# Side-chain changes in a nanobody against a Burkholderia multi-ubiquitin domain protein

Our target was the multi-ubiquitin domain-containing protein from Burkholderia ubonensis.

Target sequence: MDEQQVVDVAGGNEHHPVSIAVEVNDERVVLNERRVTGSQIKATAIAQAVPIQLSFQLILKRPGEASKVIGDDEAVTVHDGMVFKAIPADDNS

Starting nanobody, numbered sequentially rather than by an antibody scheme: EVQLVESGGGLVQAGGSLRLSCVASGITIANRLQAWYRQPPGNERDWVATIFGDFTLYADSVKGRFTVSRDNAKNTLYLQMNSLEPEDTATYYCWDYAEDIWGQGTLVTVSS

The two are predicted to dock like this:
């Protein structure tokens, strides 16, 4: 990962930007930071034309394990190939 | 009523720089999810950059050359465009997620 996607940072002091490809609702979503919150994952997906809303519930799918709900403020360390689902939230509670 | 107004477009030679502004009224822009898009002549509107609180994102084609930022005191979103290339020629739009509203656009033409 340390050399896979080198992003030019001519305007900034962040010298080692990353490019991490995940899936959100079966669509490829590319993140530029290793540590992001659930809301930031959703915002990234929205920017990349995935038809979700910030209010949707974000779920991390793990092969052979139970799915994990990711809170809006919950930090996630992301890596290539992670699979998320964003589904409409029912906020009746 | 909520409005977004872009400005700062123009004709620039390749390798040059421009700074686009998007002045908002009817909303306070702090911490909102907002973005820049561009529509090249005869093509679809493409995502360029997003800002969400302090979090920023860029399309691969503009990383390292473009910077999105905002000045909350002036209620203004910026796009600093450096090292411009002819393929950056487009009408640039700012967008607010929560209101789902666009500005009128500002034309950027990059000549070789």
């Amino acid at each position: 990962m340390d050399e896979q996607q080198v992003v030019d940072v001519a305007g900034g002091n962040e010298h080692h930007p990353v490019s991490i490809a995940v899936e959100v609702n079966d669509e490829r979503v590319v993140l530029n930071e290793r540590r992001v919150t659930g809301s930031q994952i959703k915002a990234t997906a929205i920017a990349q034309a995935v038809p979700i809303q910030l209010s949707f519930q974000l779920i991390l799918k793990r092969p052979g394990e139970a799915s994990k709900v990711i809170g809006d403020d919950e930090a996630v360390t992301v890596h290539d190939g992670m699979v998320f689902k964003a589904i409409p939230a029912d906020d009746n509670s | 009523e909520v409005q977004l107004v872009e400005s700062g477009g123009g004709l620039v030679q390749a390798g040059g720089s421009l700074r686009l502004s998007c002045v908002a009224s009817g909303i306070t822009i702090a911490n909102r999810l907002q973005a820049w898009y561009r529509q090249p002549p005869g093509n679809e509107r493409d995502w360029v950059a997003t800002i969400f609180g302090d979090f920023t994102l860029y399309a691969d084609s503009v990383k390292g050359r473009f910077t999105v930022s905002r000045d909350n005191a002036k209620n203004t979103l910026y796009l600093q465009m450096n090292s411009l290339e002819p393929e950056d020629t487009a009408t640039y739009y700012c967008w607010d997620y929560a209101e789902d509203i666009w500005g009128q656009g500002t034309l950027v033409t990059v000549s070789s």

Nobody measured binding here; every structure and outcome came from a model that predicts protein structures.

## 1. T50M

Let's begin in the binder's CDR2, with T50M. The original threonine only grazed A47, on the target's helix.

By the model, this variant was much more likely to bind, and it became the parent sequence. M50 lay against target A43, T44 and A47, so the longer, nonpolar side chain probably filled space that threonine had left open. Elsewhere, binder Y37 gained a hydrogen bond to the target's A47 backbone, binder L57 met target L31, and the backbone of binder Y58 bonded to target N32.

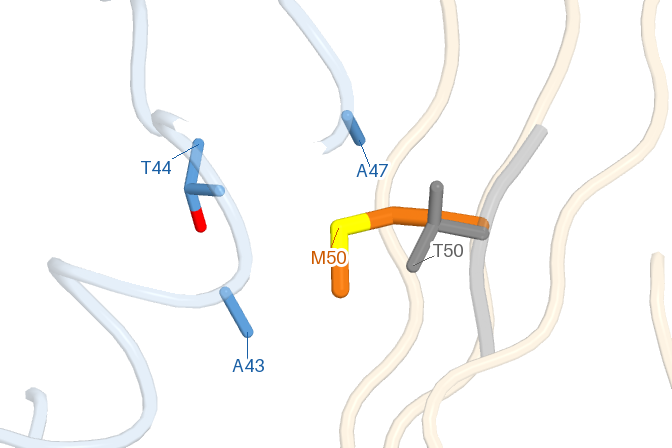
T50M beside target A43, T44 and A47, with the old side chain in gray, the new one in orange and target residues in blue. Dashes in these pictures mark polar contacts in a single prediction; only those that persist from model to model count as bonds in the text.

## 2. L33D

Over in CDR1, L33D put an aspartate in place of a leucine that rested on target A43, I46 and L54.

The predicted chance of binding fell sharply, and the leucine stayed. The model could not place this variant with confidence, so we had no new contacts to read. A likely explanation was the cost of stripping water from a charged group among three nonpolar residues.

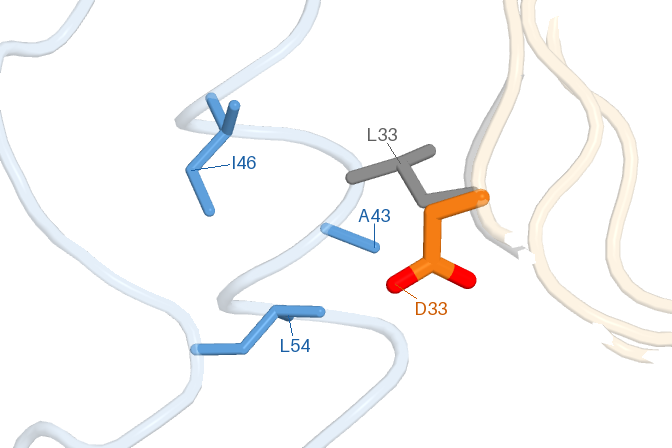
L33D, overlaid on the parent's pose, with target A43, I46 and L54.

## 3. F55M

F55M exchanged a CDR2 ring for a flexible chain. The phenylalanine spanned three parts of the target: E33 in a loop, V36 in a strand and Q40 in the helix.

The model judged binding far less likely, and the change was dropped. M55 held only Q40. Binder Y97 picked up target Q53, but the contacts that binder Y37, L57 and Y58 had gained with T50M disappeared. The broad ring may have helped seat the surrounding interface.

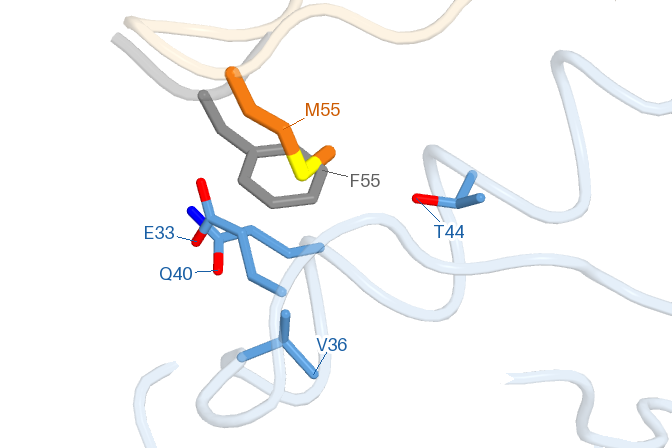
F55M with target E33, V36, Q40 and T44.

## 4. G53K

With G53K, a lysine replaced a CDR2 glycine that had no consistent contact with the target.

This variant came out more likely to bind, so the parent sequence now carried T50M and G53K. The lysine had no steady partner either. Farther away, binder D60 formed a hydrogen bond to target S19 and binder K63 to the target's V18 backbone, while binder F52 lost target Q40. Replacing a flexible glycine may have adjusted the loop, but the contacts gave no direct explanation.

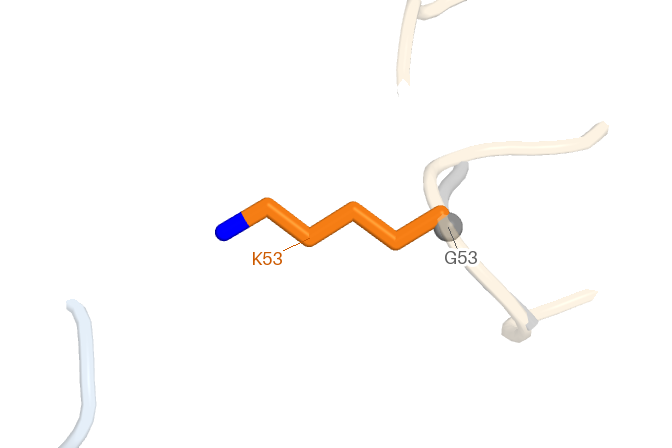
G53K, with no target residue near enough to be drawn.

## 5. Y58H

Y58H traded one aromatic side chain for another in CDR2. The tyrosine's link to the target was a hydrogen bond from its own backbone to N32.

The modelled likelihood of binding hardly moved, and the parent sequence kept Y58. Histidine made the same bond, which presumably explained the tolerance: the interaction used atoms that both residues shared.

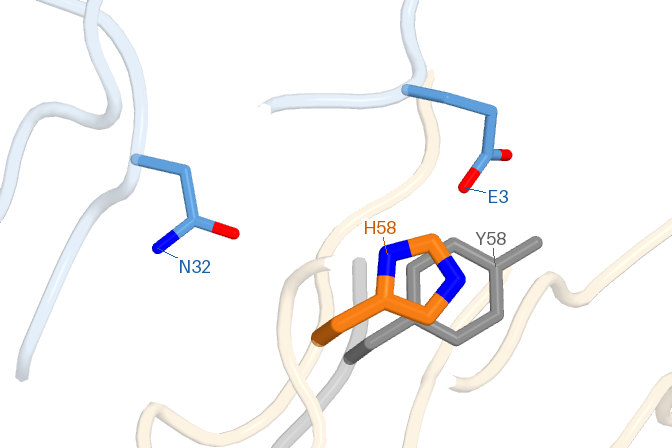
Y58H with target E3 and N32.

## 6. F55L

Back at binder position 55, F55L put a branched aliphatic side chain where the ring had covered target E33, V36 and Q40.

Binding became much less likely in the model, so F55 remained. Like methionine, leucine reached only Q40. Binder M50 also lost target T44, and binder D60 lost its bond to target S19. Taken together, the two variants suggested that this site needed the ring's breadth as well as its hydrophobicity.

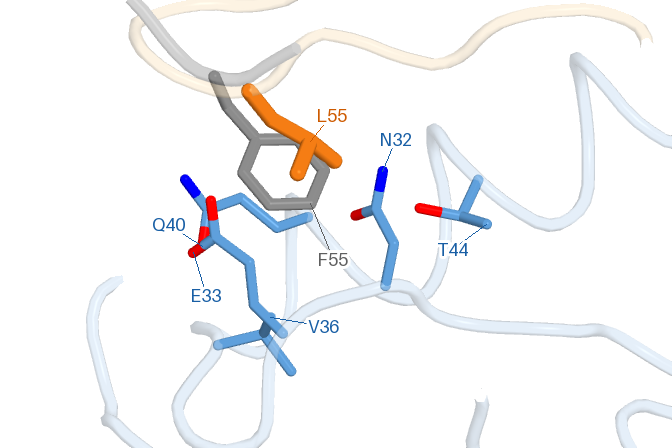
F55L with target N32, E33, V36, Q40 and T44.

## 7. L33M

L33M introduced a longer, unbranched side chain where the CDR1 leucine sat against target A43, I46 and L54.

The model rated this variant less likely to bind, and it was set aside. M33 kept all three partners and added target A47, while binder M50 slipped off target T44. Notice that an extra contact did not make a better design. Leucine's compact shape may have fitted the patch with less disturbance to its neighbours.

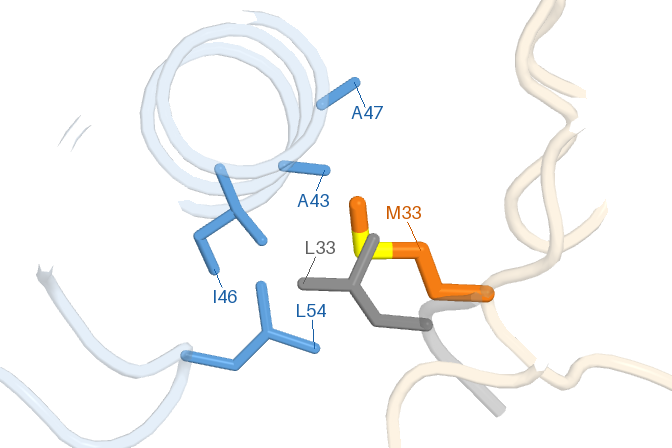
L33M with target A43, I46, A47 and L54.

## 8. L33N

At the same CDR1 position, L33N offered target A43, I46 and L54 a neutral amide in place of the leucine they had touched.

The variant was far less likely to bind, by the model, and the parent sequence stood. As with aspartate, no reliable arrangement of the complex emerged. Since asparagine carried no charge, the shared problem seemed to be a polar group facing a nonpolar patch.

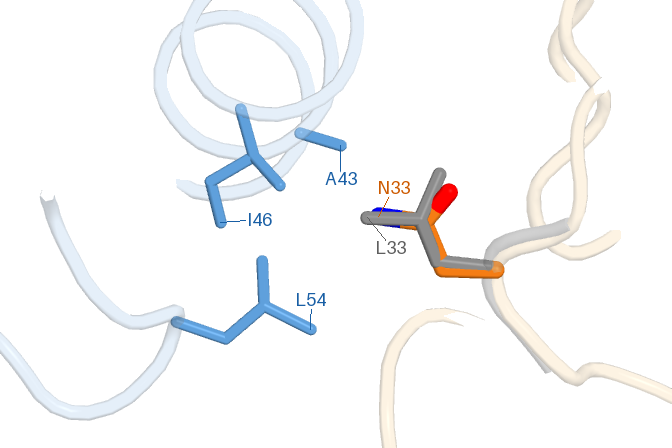
L33N, superimposed on the parent's pose, with target A43, I46 and L54.

## 9. L33Y

L33Y brought an aromatic ring and a hydroxyl to the leucine's place against target A43, I46 and L54.

Here the computed chance of binding dropped steeply, and L33 was retained. Tyrosine kept those three contacts and even formed hydrogen bonds to the target backbone at A43 and A47. But binder Y37 lost its own bond to A47, and binder M50 lost target T44 and A47. The bulky ring apparently made room for itself at their expense.

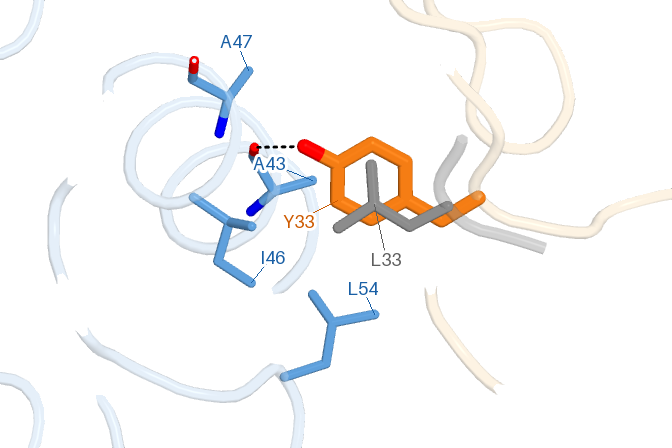
L33Y with target A43, I46, A47 and L54.

## 10. Y97N

Now to CDR3, where Y97N replaced a tyrosine that leaned on target I46 and L54 and hydrogen-bonded to the L54 backbone.

According to the model, binding was less likely, and the change was not kept. Asparagine merely brushed those two residues, without the hydrogen bond, and the link from binder D60 to target S19 went too. The shorter side chain probably lacked the reach for either of tyrosine's jobs.

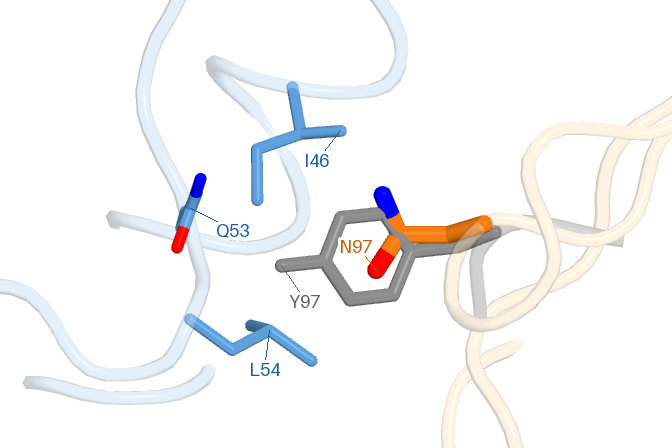
Y97N with target I46, Q53 and L54.

## 11. Y58Q

Y58Q removed the ring from the CDR2 residue whose backbone bonded to target N32.

Variant and parent sequence were about equally likely to bind in the prediction, and tyrosine stayed. Q58 made only glancing contact with N32. Alongside the histidine result, this suggested that the ring mattered little, and that even the backbone bond might be dispensable.

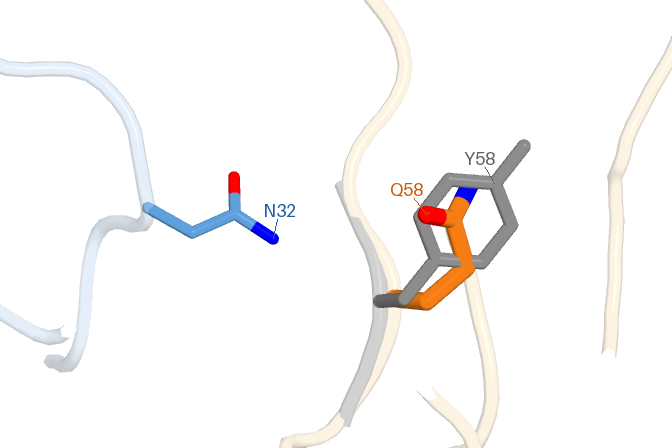
Y58Q with target N32.

## 12. F52T

F52T placed a small, hydroxyl-bearing residue in CDR2, where phenylalanine had contacted S39 and A43 on the target's helix and L54 in a target loop.

The model found this variant much less likely to bind, leaving the parent sequence as it was. It offered no trustworthy placement of the binder. Plausibly, threonine was too short to bridge helix and loop, although size and polarity had changed together.

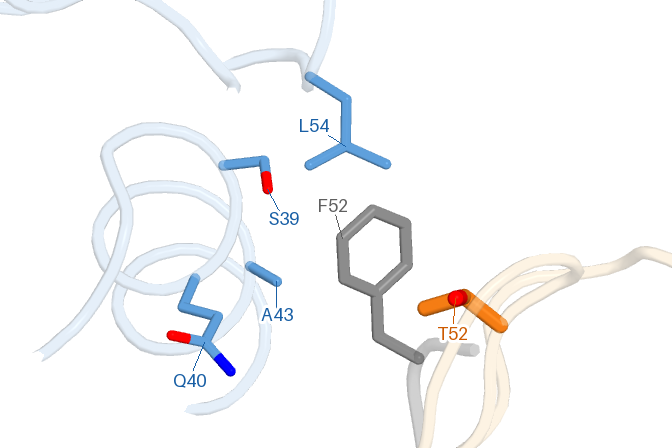
F52T with target S39, Q40, A43 and L54.

## 13. M50S

M50S put serine at the CDR2 position where methionine lay along target A43, T44 and A47.

Predicted binding became far less likely, and M50 was carried forward. Serine scarcely reached A47, much like the original threonine. Both short, polar residues had thus fared poorly beside methionine, supporting the idea that this face of the helix favored a long, nonpolar cover.

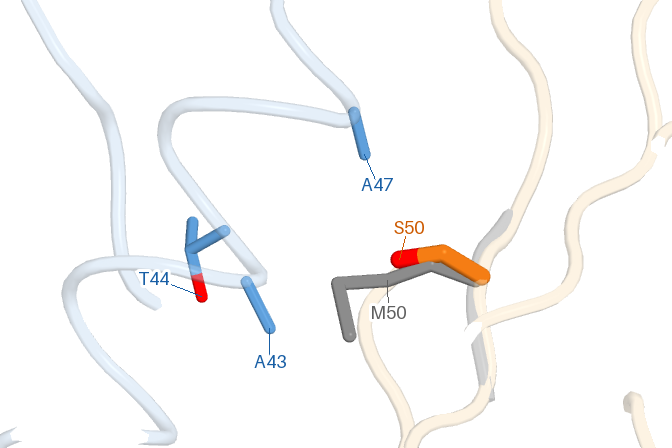
M50S with target A43, T44 and A47.

## 14. F52V

In F52V, valine took the place of the CDR2 ring that touched target S39, A43 and L54.

The result was a large fall in the modelled likelihood of binding, so phenylalanine stayed. V52 managed only a faint contact with A43. Valine was about the size of threonine but nonpolar, so the two variants together pointed to lost size and reach as the likely trouble.

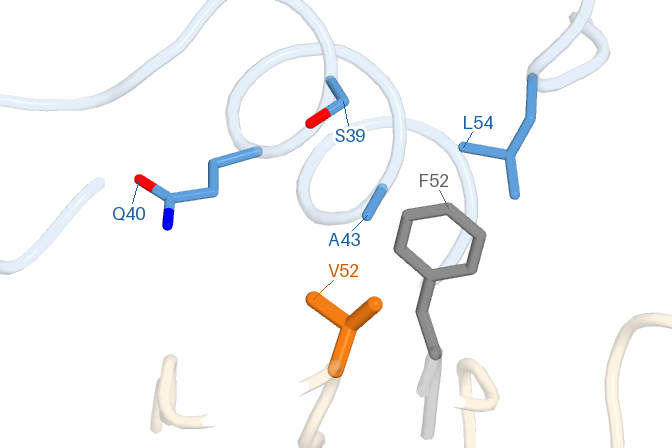
F52V with target S39, Q40, A43 and L54.

## 15. L57M

L57M lengthened a CDR2 side chain that, in the parent sequence, nestled against target L31, N32 and T44.

The model saw essentially no difference in the chance of binding, and the change was not adopted. M57 kept those partners and added target E33, while binder F55 lost its contact with E33. One binder residue seemed to have taken over a contact from another, for no net gain.

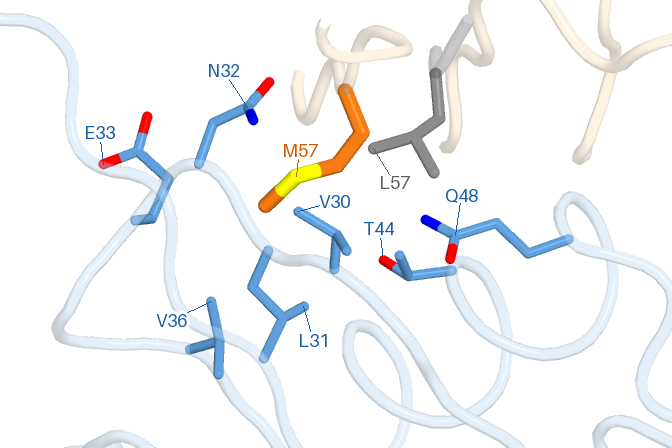
L57M among target residues including L31, N32, E33 and T44.

## 16. L57Q

L57Q put a polar amide at the same CDR2 site, where leucine touched target L31, N32 and T44.

By the model, this variant was more likely to bind, and it became the parent sequence. Q57 gave up L31 but stayed against N32 and T44, and it added a hydrogen bond to the N32 backbone. Methionine, of similar length, had made no real difference, so the amide's bond was the probable source of the gain.

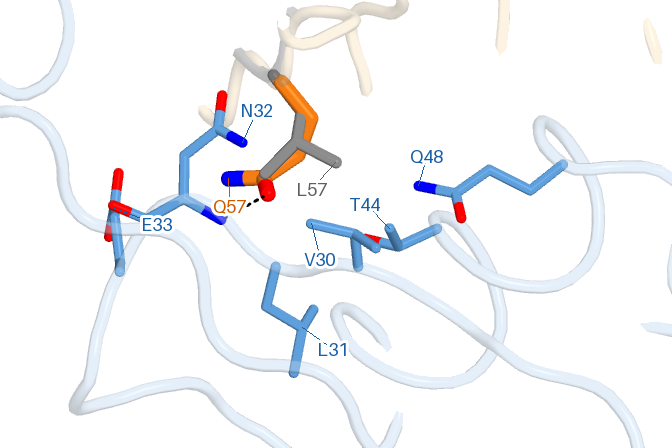
L57Q among target residues including L31, N32, E33 and T44.

## What the predictions favored

The best design overall carried T50M, G53K and L57Q. The model rated it much more likely to bind than the starting nanobody and was confident in its interface.

Final sequence: EVQLVESGGGLVQAGGSLRLSCVASGITIANRLQAWYRQPPGNERDWVAMIFKDFTQYADSVKGRFTVSRDNAKNTLYLQMNSLEPEDTATYYCWDYAEDIWGQGTLVTVSS

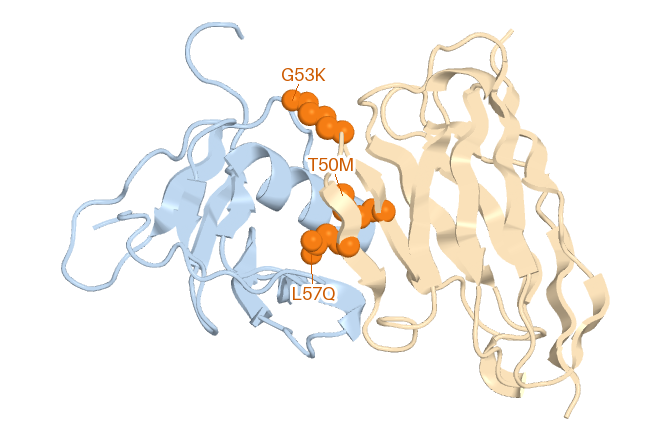
The whole final complex, with the target in pale blue, the binder in pale orange and side chains that differ from the start as orange spheres.

So what did this target want? Above all, the predictions favored well-fitted nonpolar side chains over its helix and nearby L54. On the binder, that meant leucine at 33 against target A43, I46 and L54, and methionine at 50 along target A43, T44 and A47. It also meant aromatic rings at binder positions 52, 55 and 97, each spanning separate parts of the target. Binder Y37, W47 and W95 contacted the helix too, though no variant tested them.

Polar groups were favored where they could reach the target's backbone without displacing neighbours, as binder Q57 did at N32 and binder Y97 at L54. Lysine was preferred to glycine at binder position 53, for reasons that remained unclear, while position 58 tolerated both replacements.

The changes to avoid, by the model, were polar or larger residues at binder position 33, short side chains at 50, and loss of the rings at 52, 55 or 97.